Nanobody design against an actinomycete DUF6086 family protein

The site on this DUF6086 family protein from Actinomycetes poses a problem of mixed chemistry. Much of it is helical surface made of alanine, leucine, valine and tryptophan, with few side chains to hydrogen bond to, while acidic residues and a lysine lie around it. A binder has to cover the nonpolar part and also accommodate those charges.

Target sequence: MSQYYEMDGETLWNPATGVSRLFLRQVADFEAELGLPSGIGPMTGDESELDAVAFGAFVKALSAWYQGLHHPVLRALSEGFVVAVLALADRAGTAWGEDVSDPQLRERVPELLRSMAR

Starting nanobody, 116 residues: QVQLVESGGGLVQPRGSLRLSCAASGFTGGPILMSWYRQAPGKEREMVSTIFIKNDITNYSDSVKGRFTISRDNAKNTVYLHMNSLKPEDTAVYYCNALSRRDFPWGQGTQVTVSS

The two are predicted to dock like this:
Amino acid sequence: MSQYYEMDGETLWNPATGVSRLFLRQVADFEAELGLPSGIGPMTGDESELDAVAFGAFVKALSAWYQGLHHPVLRALSEGFVVAVLALADRAGTAWGEDVSDPQLRERVPELLRSMAR
Amino acid sequence: QVQLVESGGGLVQPRGSLRLSCAASGFTGGPILMSWYRQAPGKEREMVSTIFIKNDITNYSDSVKGRFTISRDNAKNTVYLHMNSLKPEDTAVYYCNALSRRDFPWGQGTQVTVSS
């Protein structure tokens, strides 16, 4: 069983339900951490609609937050989610390259994209 | 509606210093994040520095770490970019950006030119 992440009529990502549930829990946690809505909508009929404007803002804030972290354990705990959000942004055509100078993030995004079903 | 006005750009010699200012107005809730970006001729725009308004957590690109400092004045809704040890490669238009819940305004830009 799988779920869909969509924007403006285009499917961006079609993960298995278990992957999707974990991702959405992390979305909620980081929305709280950043004080921003993510633009990633709730599942309705196994589809989440992304709001391009809100998602773009979330990508910028999350990128800034992560790159400002100095605690190695906190970076390790959050890196996977950040890479997943950036991979989703890349598919959405949301500009993210101007926000990210971290070479590890820039390397890992294409790697994860190879495993993200459409 | 939020408006951002940059100032403080100019022509400076190598190893010189400048302070850029970004004055924000029209917020109906305050910004969450304020940032400086720059765009050199023929290059893509890139992040220079960011500051979270709530807790003053800052971030810098590797190219400016140790030379540039972002700061803000709480009373004036103003952020600053203190640029020291300037190099010709810092020549660019510098843009201020603010992020609130659904507003993402940009300033008009201010030119910084470091002569070689």
């Amino acid at each position: 069983m799988s779920q869909y992440y969509e924007m403006d009529g285009e499917t961006l990502w079609n993960p298995a339900t278990g992957v999707s549930r974990l991702f959405l829990r992390q979305v909620a946690d980081f929305e709280a951490e950043l004080g921003l809505p993510s633009g990633i909508g709730p599942m309705t009929g196994d589809e989440s609609e992304l709001d391009a404007v809100a998602f773009g803002a979330f990508v910028k804030a999350l990128s800034a937050w992560y790159q400002g972290l100095h605690h190695p354990v906190l970076r390790a705990l959050s890196e996977g989610f950040v890479v997943a959000v950036l991979a989703l942004a890349d598919r959405a055509g949301t500009a993210w390259g101007e926000d990210v100078s971290d070479p590890q993030l820039r390397e890992r995004v294409p790697e994860l994209l190879r495993s993200m079903a459409r | 509606q939020v408006q951002l006005v940059e100032s403080g750009g100019g022509l400076v010699q190598p190893r010189g210093s400048l302070r850029l200012s970004c004055a924000a107005s029209g917020f109906t809730g305050g910004p969450i994040l304020m940032s400086w970006y720059r765009q050199a001729p023929g290059k893509e725009r890139e992040m220079v520095s960011t500051i979270f308004i709530k807790n003053d957590i800052t971030n810098y690109s590797d190219s400016v770490k140790g030379r540039f400092t972002i700061s803000r004045d709480n009373a004036k809704n103003t952020v600053y970019l203190h640029m020291n040890s300037l190099k010709p490669e810092d020549t660019a238009v510098y843009y201020c950006n603010a992020l609130s819940r659904r507003d993402f305004p940009w300033g008009q830009g201010t030119q910084v030119t470091v002569s070689s």

All structures and outcomes here are computed, and none has been tested by experiment. Numbering runs sequentially along each chain and follows no antibody scheme. Every mutation is in the nanobody, and target residues are labelled as such.

In the starting model, CDR1 and CDR3 meet target L36, and CDR2 lies along the helix bearing target A64 and W65. The framework holds an acidic stretch: Y37 hydrogen bonds to target D99, R45 forms a salt bridge with target E98, and M47 pairs its backbone with that of the same glutamate.

The first design makes L99→D/F104→Y in CDR3, where L99 rests against target L36 and A57 and F104 has no steady partner. Predicted affinity falls sharply, and the nanobody can no longer be placed reliably. A likely cause is the carboxylate, which would have to shed water to sit on nonpolar side chains, although the pair does not isolate it.

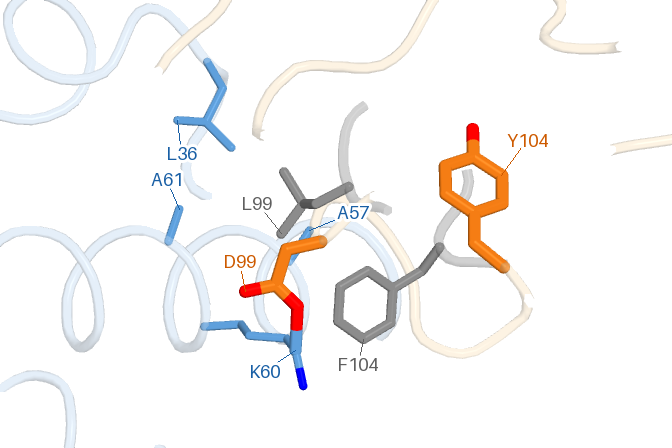
L99→D/F104→Y near target L36, A57, K60 and A61, with old side chains in gray, new ones in orange and target residues in blue. In every panel, a dashed line is a polar contact in that particular model; some don't hold up in repeat predictions, and the text doesn't count them.

Again from the starting sequence comes I32→V/L99→M/S100→T/F104→Y. I32 in CDR1 contacts target L36, S100 grazes it, and L99 and F104 sit as just described. Predicted affinity rises, making this the best design so far. V32 and T100 keep the old contacts, M99 adds target K60, and Y104 settles on target V53 and A57. Elsewhere, L33 shifts from target A64 to A61, Y37 loses its partners, and E44 comes close to the like charge of target E98. Wider coverage of the helix plausibly outweighs those costs, though the credit is shared. Since tyrosine at 104 is acceptable here, aspartate looks more clearly responsible for the previous result.

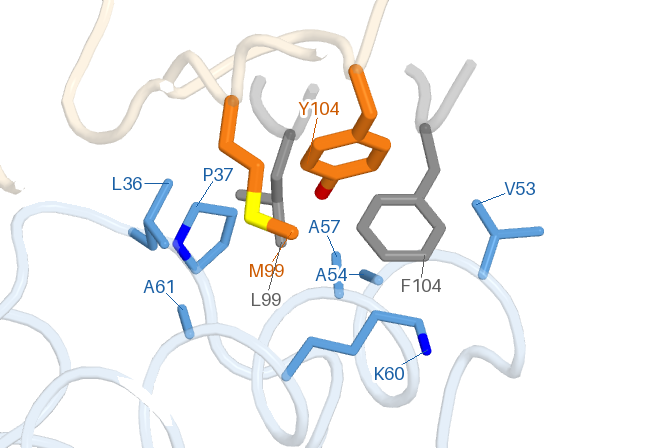
L99→M/F104→Y beside target L36, P37, V53, A54, A57, K60 and A61.

On that background, G30→P/P31→I alters two CDR1 residues that make no lasting contact with the target. The modelled interaction gets stronger, and both mutations are carried forward. The new residues do not touch the target either, so contacts offer no explanation. Replacing a flexible glycine and moving the proline may help shape the loop.

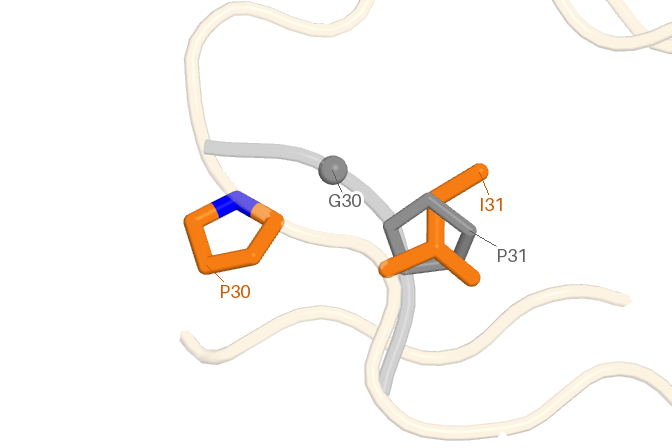
G30→P/P31→I, with no target residue near enough to be drawn.

N59→T/Y104→R changes a CDR2 asparagine that lies against target A64 and the tyrosine covering target V53 and A57. The design is expected to be a much weaker binder and is set aside. T59 hydrogen bonds to the backbone of target Q67 and G68, the framework regains polar contacts with target E98 and D99, and R104 touches only target A57. A charge on that nonpolar patch or a branched residue at 59 may be costly, but the contacts do not account for so large a drop.

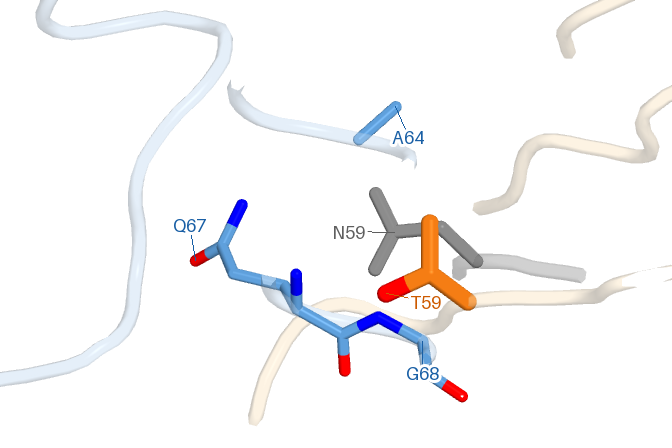
N59→T beside target A64, Q67 and G68.

In L33→I/T50→R, the CDR1 leucine being replaced touches target A61 and the CDR2 threonine touches target A64. The pair is strongly disfavored by the calculation, which finds no dependable binding arrangement. Alanines let a partner approach a helix closely, so a long, charged arginine probably has neither room nor a counter-charge there. The altered branching at 33 may contribute.

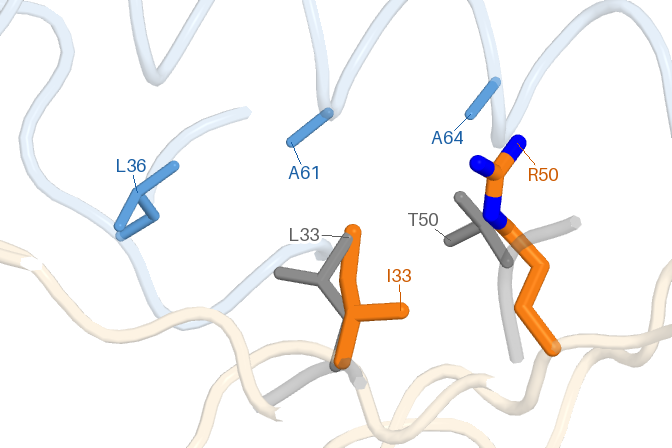
L33→I/T50→R with target L36, A61 and A64.

V32→K/N55→D/I57→R/T58→L spans CDR1 and CDR2. V32 contacts target L36, N55 has no steady partner, I57 lies on target W65 and G68, and T58 brushes that glycine. Predicted affinity decreases greatly, and no convincing complex forms in the model. Two hydrophobic contact residues become cations at once, a plausible cause, though the four mutations cannot be separated.

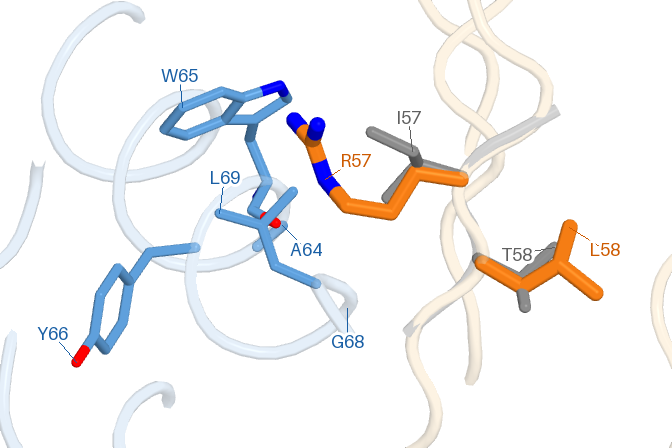
I57→R/T58→L, laid onto the earlier design's pose, with target A64, W65, Y66, G68 and L69.

F52→I/I57→T concerns the CDR2 residues around target W65: F52 also touches target A61 and A64, and I57 also touches target G68. The modelled interaction gets far weaker, leaving the nanobody's position uncertain. Both replacements are smaller and one is polar, so they probably cover the tryptophan less well.

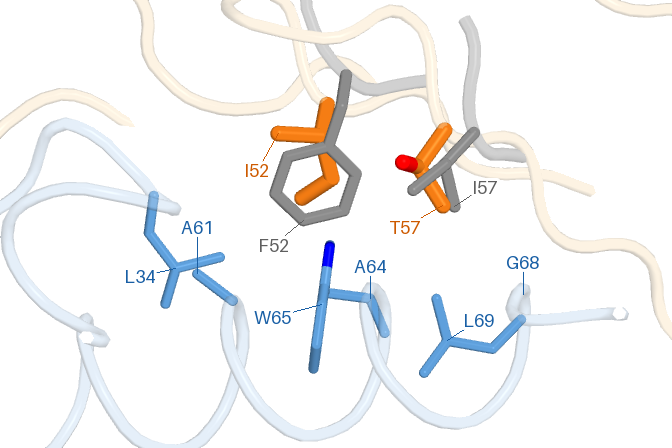
F52→I/I57→T among target L34, A61, A64, W65, G68 and L69.

With V32→D/F52→Y, the valine on target L36 becomes an acid and the phenylalanine on target A61, A64 and W65 gains a hydroxyl. Predicted affinity falls steeply, with no trustworthy pose to inspect. Each mutation puts polar atoms into a nonpolar contact, and either could be responsible.

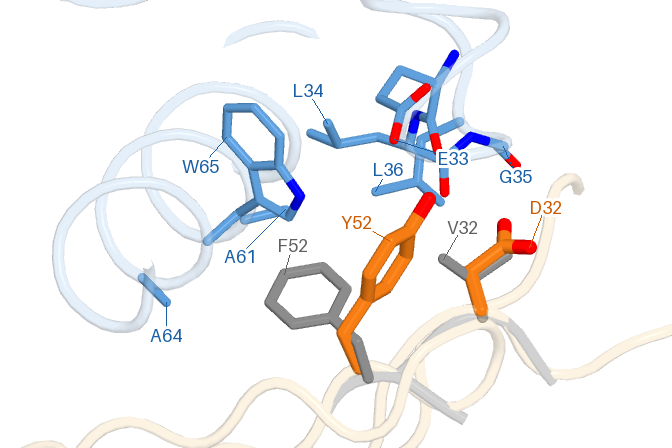
V32→D/F52→Y, laid onto the earlier design's pose, with target E33, L34, G35, L36, A61, A64 and W65.

N55→D/Y104→N pairs a CDR2 position that lacks steady contacts with the tyrosine on target V53 and A57. Predicted affinity is essentially unchanged, and the best design so far stays in place. Neither new residue engages the target. Unless D55 compensates in some unseen way, the tyrosine's contacts are dispensable here, which shows that touching the target does not always make a residue important.

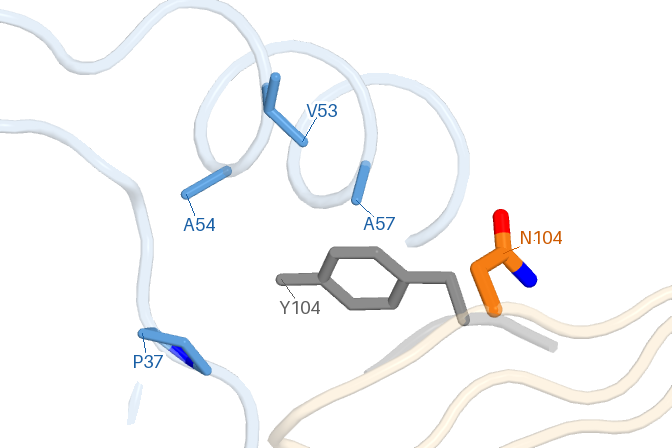
Y104→N near target P37, V53, A54 and A57.

F52→Y/R101→L changes the ring against target A61, A64 and W65 together with a CDR3 arginine that lightly touches target G35, L36 and P37. This design is expected to bind far more weakly, and the calculation cannot settle on a placement. Tyrosine at 52 has now done badly with two different partners, suggesting that its hydroxyl fits poorly, although losing the charge at 101 may also matter.

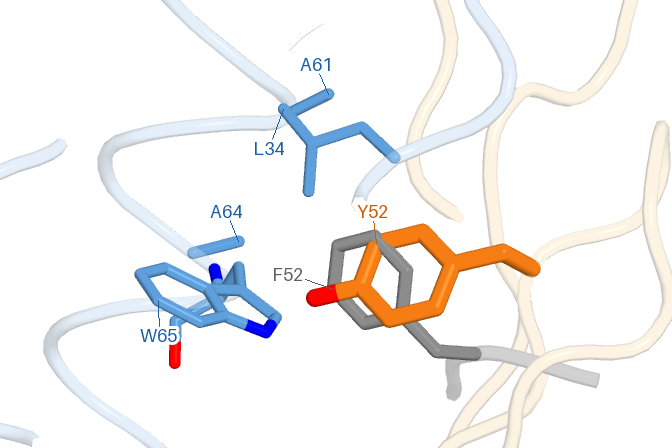
F52→Y with target L34, A61, A64 and W65.

I53→F/R102→K alters a CDR2 and a CDR3 residue, neither in steady contact with the target. Predicted affinity increases, and this becomes the best design so far. The new side chains also stay off the target, but the framework contacts change. Y37 again touches target E98 and hydrogen bonds to target D99, and E44 is no longer near target E98, although R45 now approaches the like charge of target K60. The benefit may come indirectly, through a better seating of the framework.

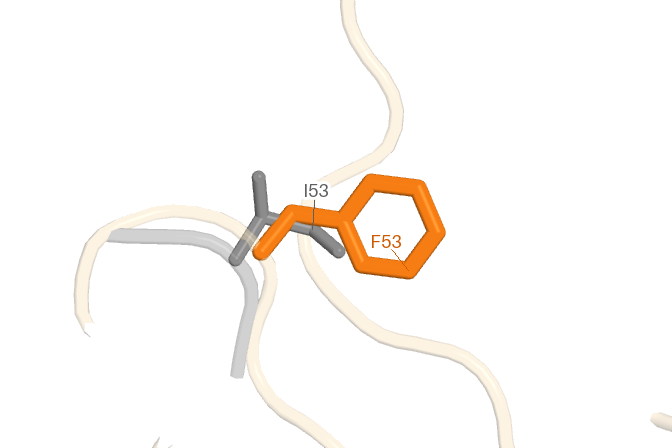
I53→F, with no target residue within drawing range.

In the updated design, N59 lies against target A64, Q67 and G68, and Y104 against target V53, A54 and A57. N59→V/Y104→A replaces both, and predicted affinity falls by a wide margin. V59 keeps the same neighbors, A104 makes no steady contact, and F52 loses target A61. Because giving up the tyrosine was tolerated earlier, suspicion falls on position 59. Valine, like threonine before it, branches close to the backbone and lacks the amide, though neither was tried alone.

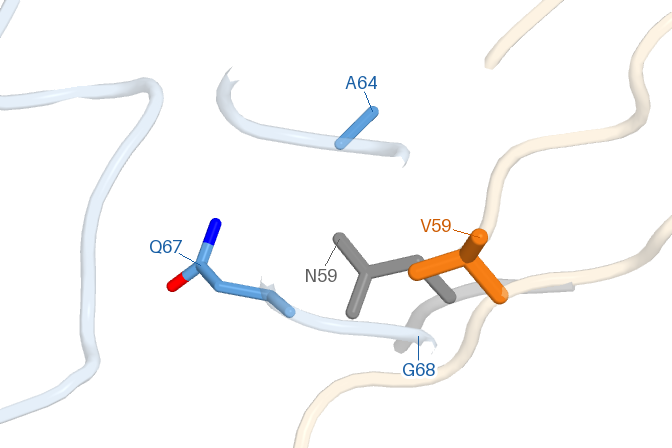
N59→V next to target A64, Q67 and G68.

I57→L/R101→K modifies an isoleucine that at this stage contacts only target G68, and an arginine that touches target P37 and hydrogen bonds to the backbone of target G35. The pair is favored by the calculation and is carried forward. L57 reaches target W65 as well as G68, while K101 keeps target P37 but gives up the hydrogen bond. Better coverage of the tryptophan is a reasonable explanation, and the lost bond appears not to be essential.

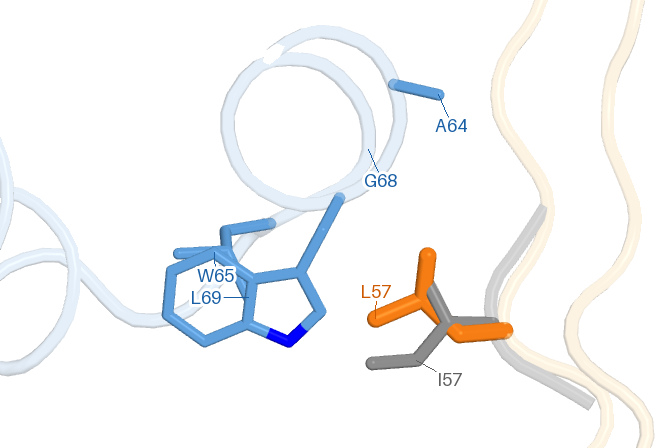
I57→L with target A64, W65, G68 and L69.

V32→W/F52→Y enlarges the residue on target L36 and adds a hydroxyl to the ring on target A64 and W65. The modelled interaction gets much weaker, and the complex is poorly defined. Tryptophan may be too bulky for a place that accepts valine and isoleucine, but tyrosine at 52 could explain the result by itself.

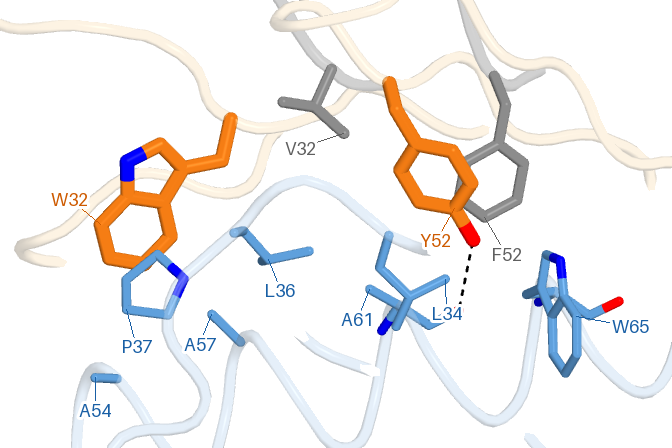
V32→W/F52→Y amid target L34, L36, P37, A54, A57, A61 and W65.

T50→W/K54→Y/N59→Y/Y104→N touches several parts of the interface. T50 contacts target A64, K54 hydrogen bonds to the backbone of target E33, N59 lies along target A64, Q67 and G68, and Y104 covers target V53, A54 and A57. Predicted affinity decreases sharply, and no reliable pose emerges. Asparagine at 104 was tolerated before, so the new CDR2 rings are likelier culprits, particularly those that could crowd the helix at target A64.

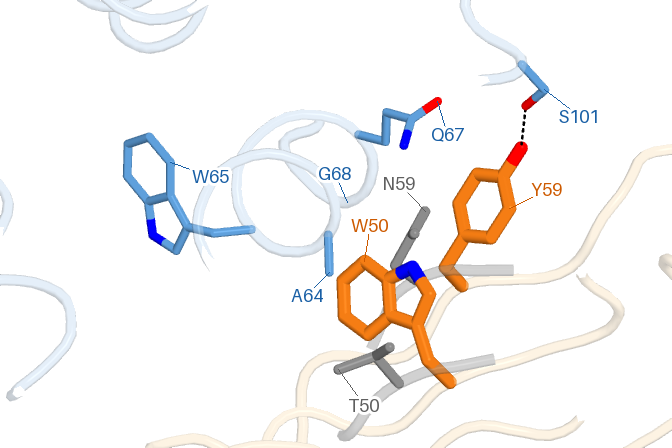
T50→W/N59→Y with target A64, W65, Q67, G68 and S101.

F52→W/T58→Y enlarges the ring on target A64 and W65 and the threonine that skims target G68. The result is expected to be a far weaker binder. W52 keeps target W65 and adds target L34 and A61 but leaves A64, while Y58 still only skims the glycine. N59 gains a hydrogen bond to the backbone of target A64, whereas K54 loses its bond to target E33 and Y37 loses some contact with target D99. The larger ring may be displacing its neighbors from their best fit.

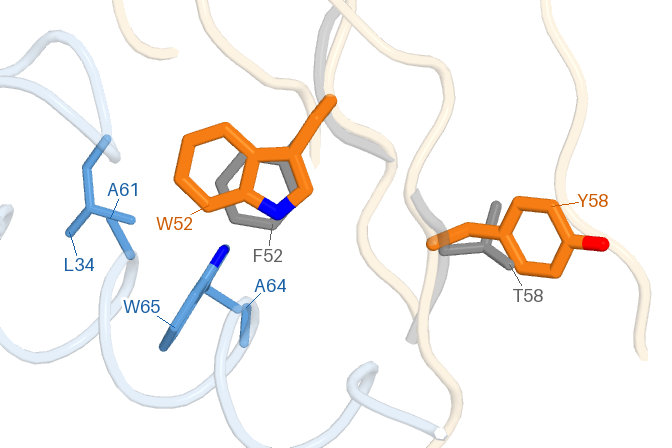
F52→W/T58→Y near target L34, A61, A64 and W65.

L33→P/F52→V/T58→S/N59→S replaces the leucine on target A61, the phenylalanine on target A64 and W65, the threonine at the edge of target G68, and the asparagine along target A64, Q67 and G68. It is heavily disfavored by the calculation, with no well-determined placement. Smaller side chains probably leave gaps along the helix, and proline may distort CDR1.

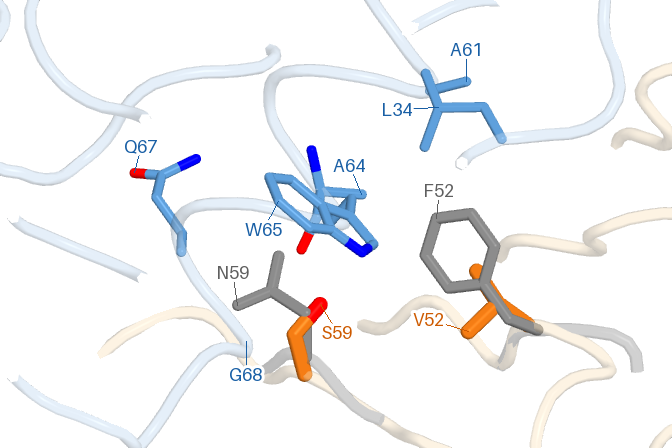
F52→V/N59→S, laid onto the earlier design's pose, with target L34, A61, A64, W65, Q67 and G68.

The best design overall is the one completed by I57→L/R101→K, which also carries G30→P/P31→I/I32→V/I53→F/L99→M/S100→T/R102→K/F104→Y. Its predicted affinity is far higher than that of the starting nanobody, and its interface is modelled with confidence.

Final sequence: QVQLVESGGGLVQPRGSLRLSCAASGFTGPIVLMSWYRQAPGKEREMVSTIFFKNDLTNYSDSVKGRFTISRDNAKNTVYLHMNSLKPEDTAVYYCNAMTKKDYPWGQGTQVTVSS

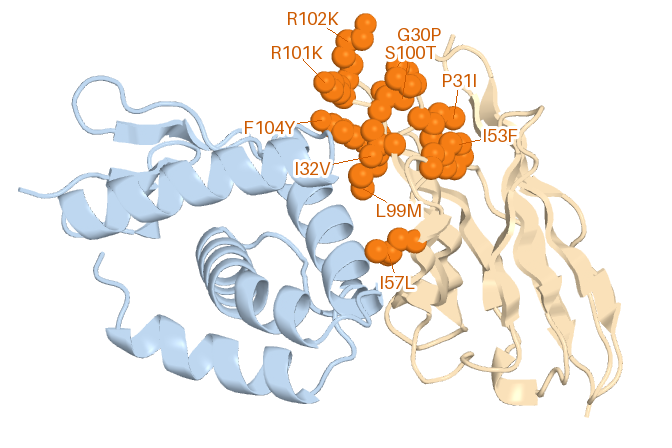
The whole final complex, with the target in pale blue, the nanobody in pale orange and side chains that differ from the start as orange spheres.

The predictions favor a close, mostly nonpolar fit over target L36 and the helix from A57 to G68. On the nanobody, that means valine at 32 and methionine at 99 against target L36, leucine at 33 on target A61, and phenylalanine at 52 with leucine at 57 around target W65. Compact threonine at 50 and asparagine at 59 suit the surface at target A64. Every design that changed 33, 50, 52 or 59 fared much worse in the calculation, although always with other mutations present. The polar side of the favored interface rests on framework Y37, R45 and M47 against target E98 and D99, with K54 bonding to the backbone of target E33. Tyrosine at 104 covers target V53, A54 and A57 but appears less essential.

The predictions argue against charges at nanobody positions 32, 50, 57 and 99, extra bulk facing target A64, and any larger, smaller or more polar substitute for F52. They favor conservative mutations at the contacts and leave room for bolder ones at loop positions off the interface, such as 30, 31 and 53.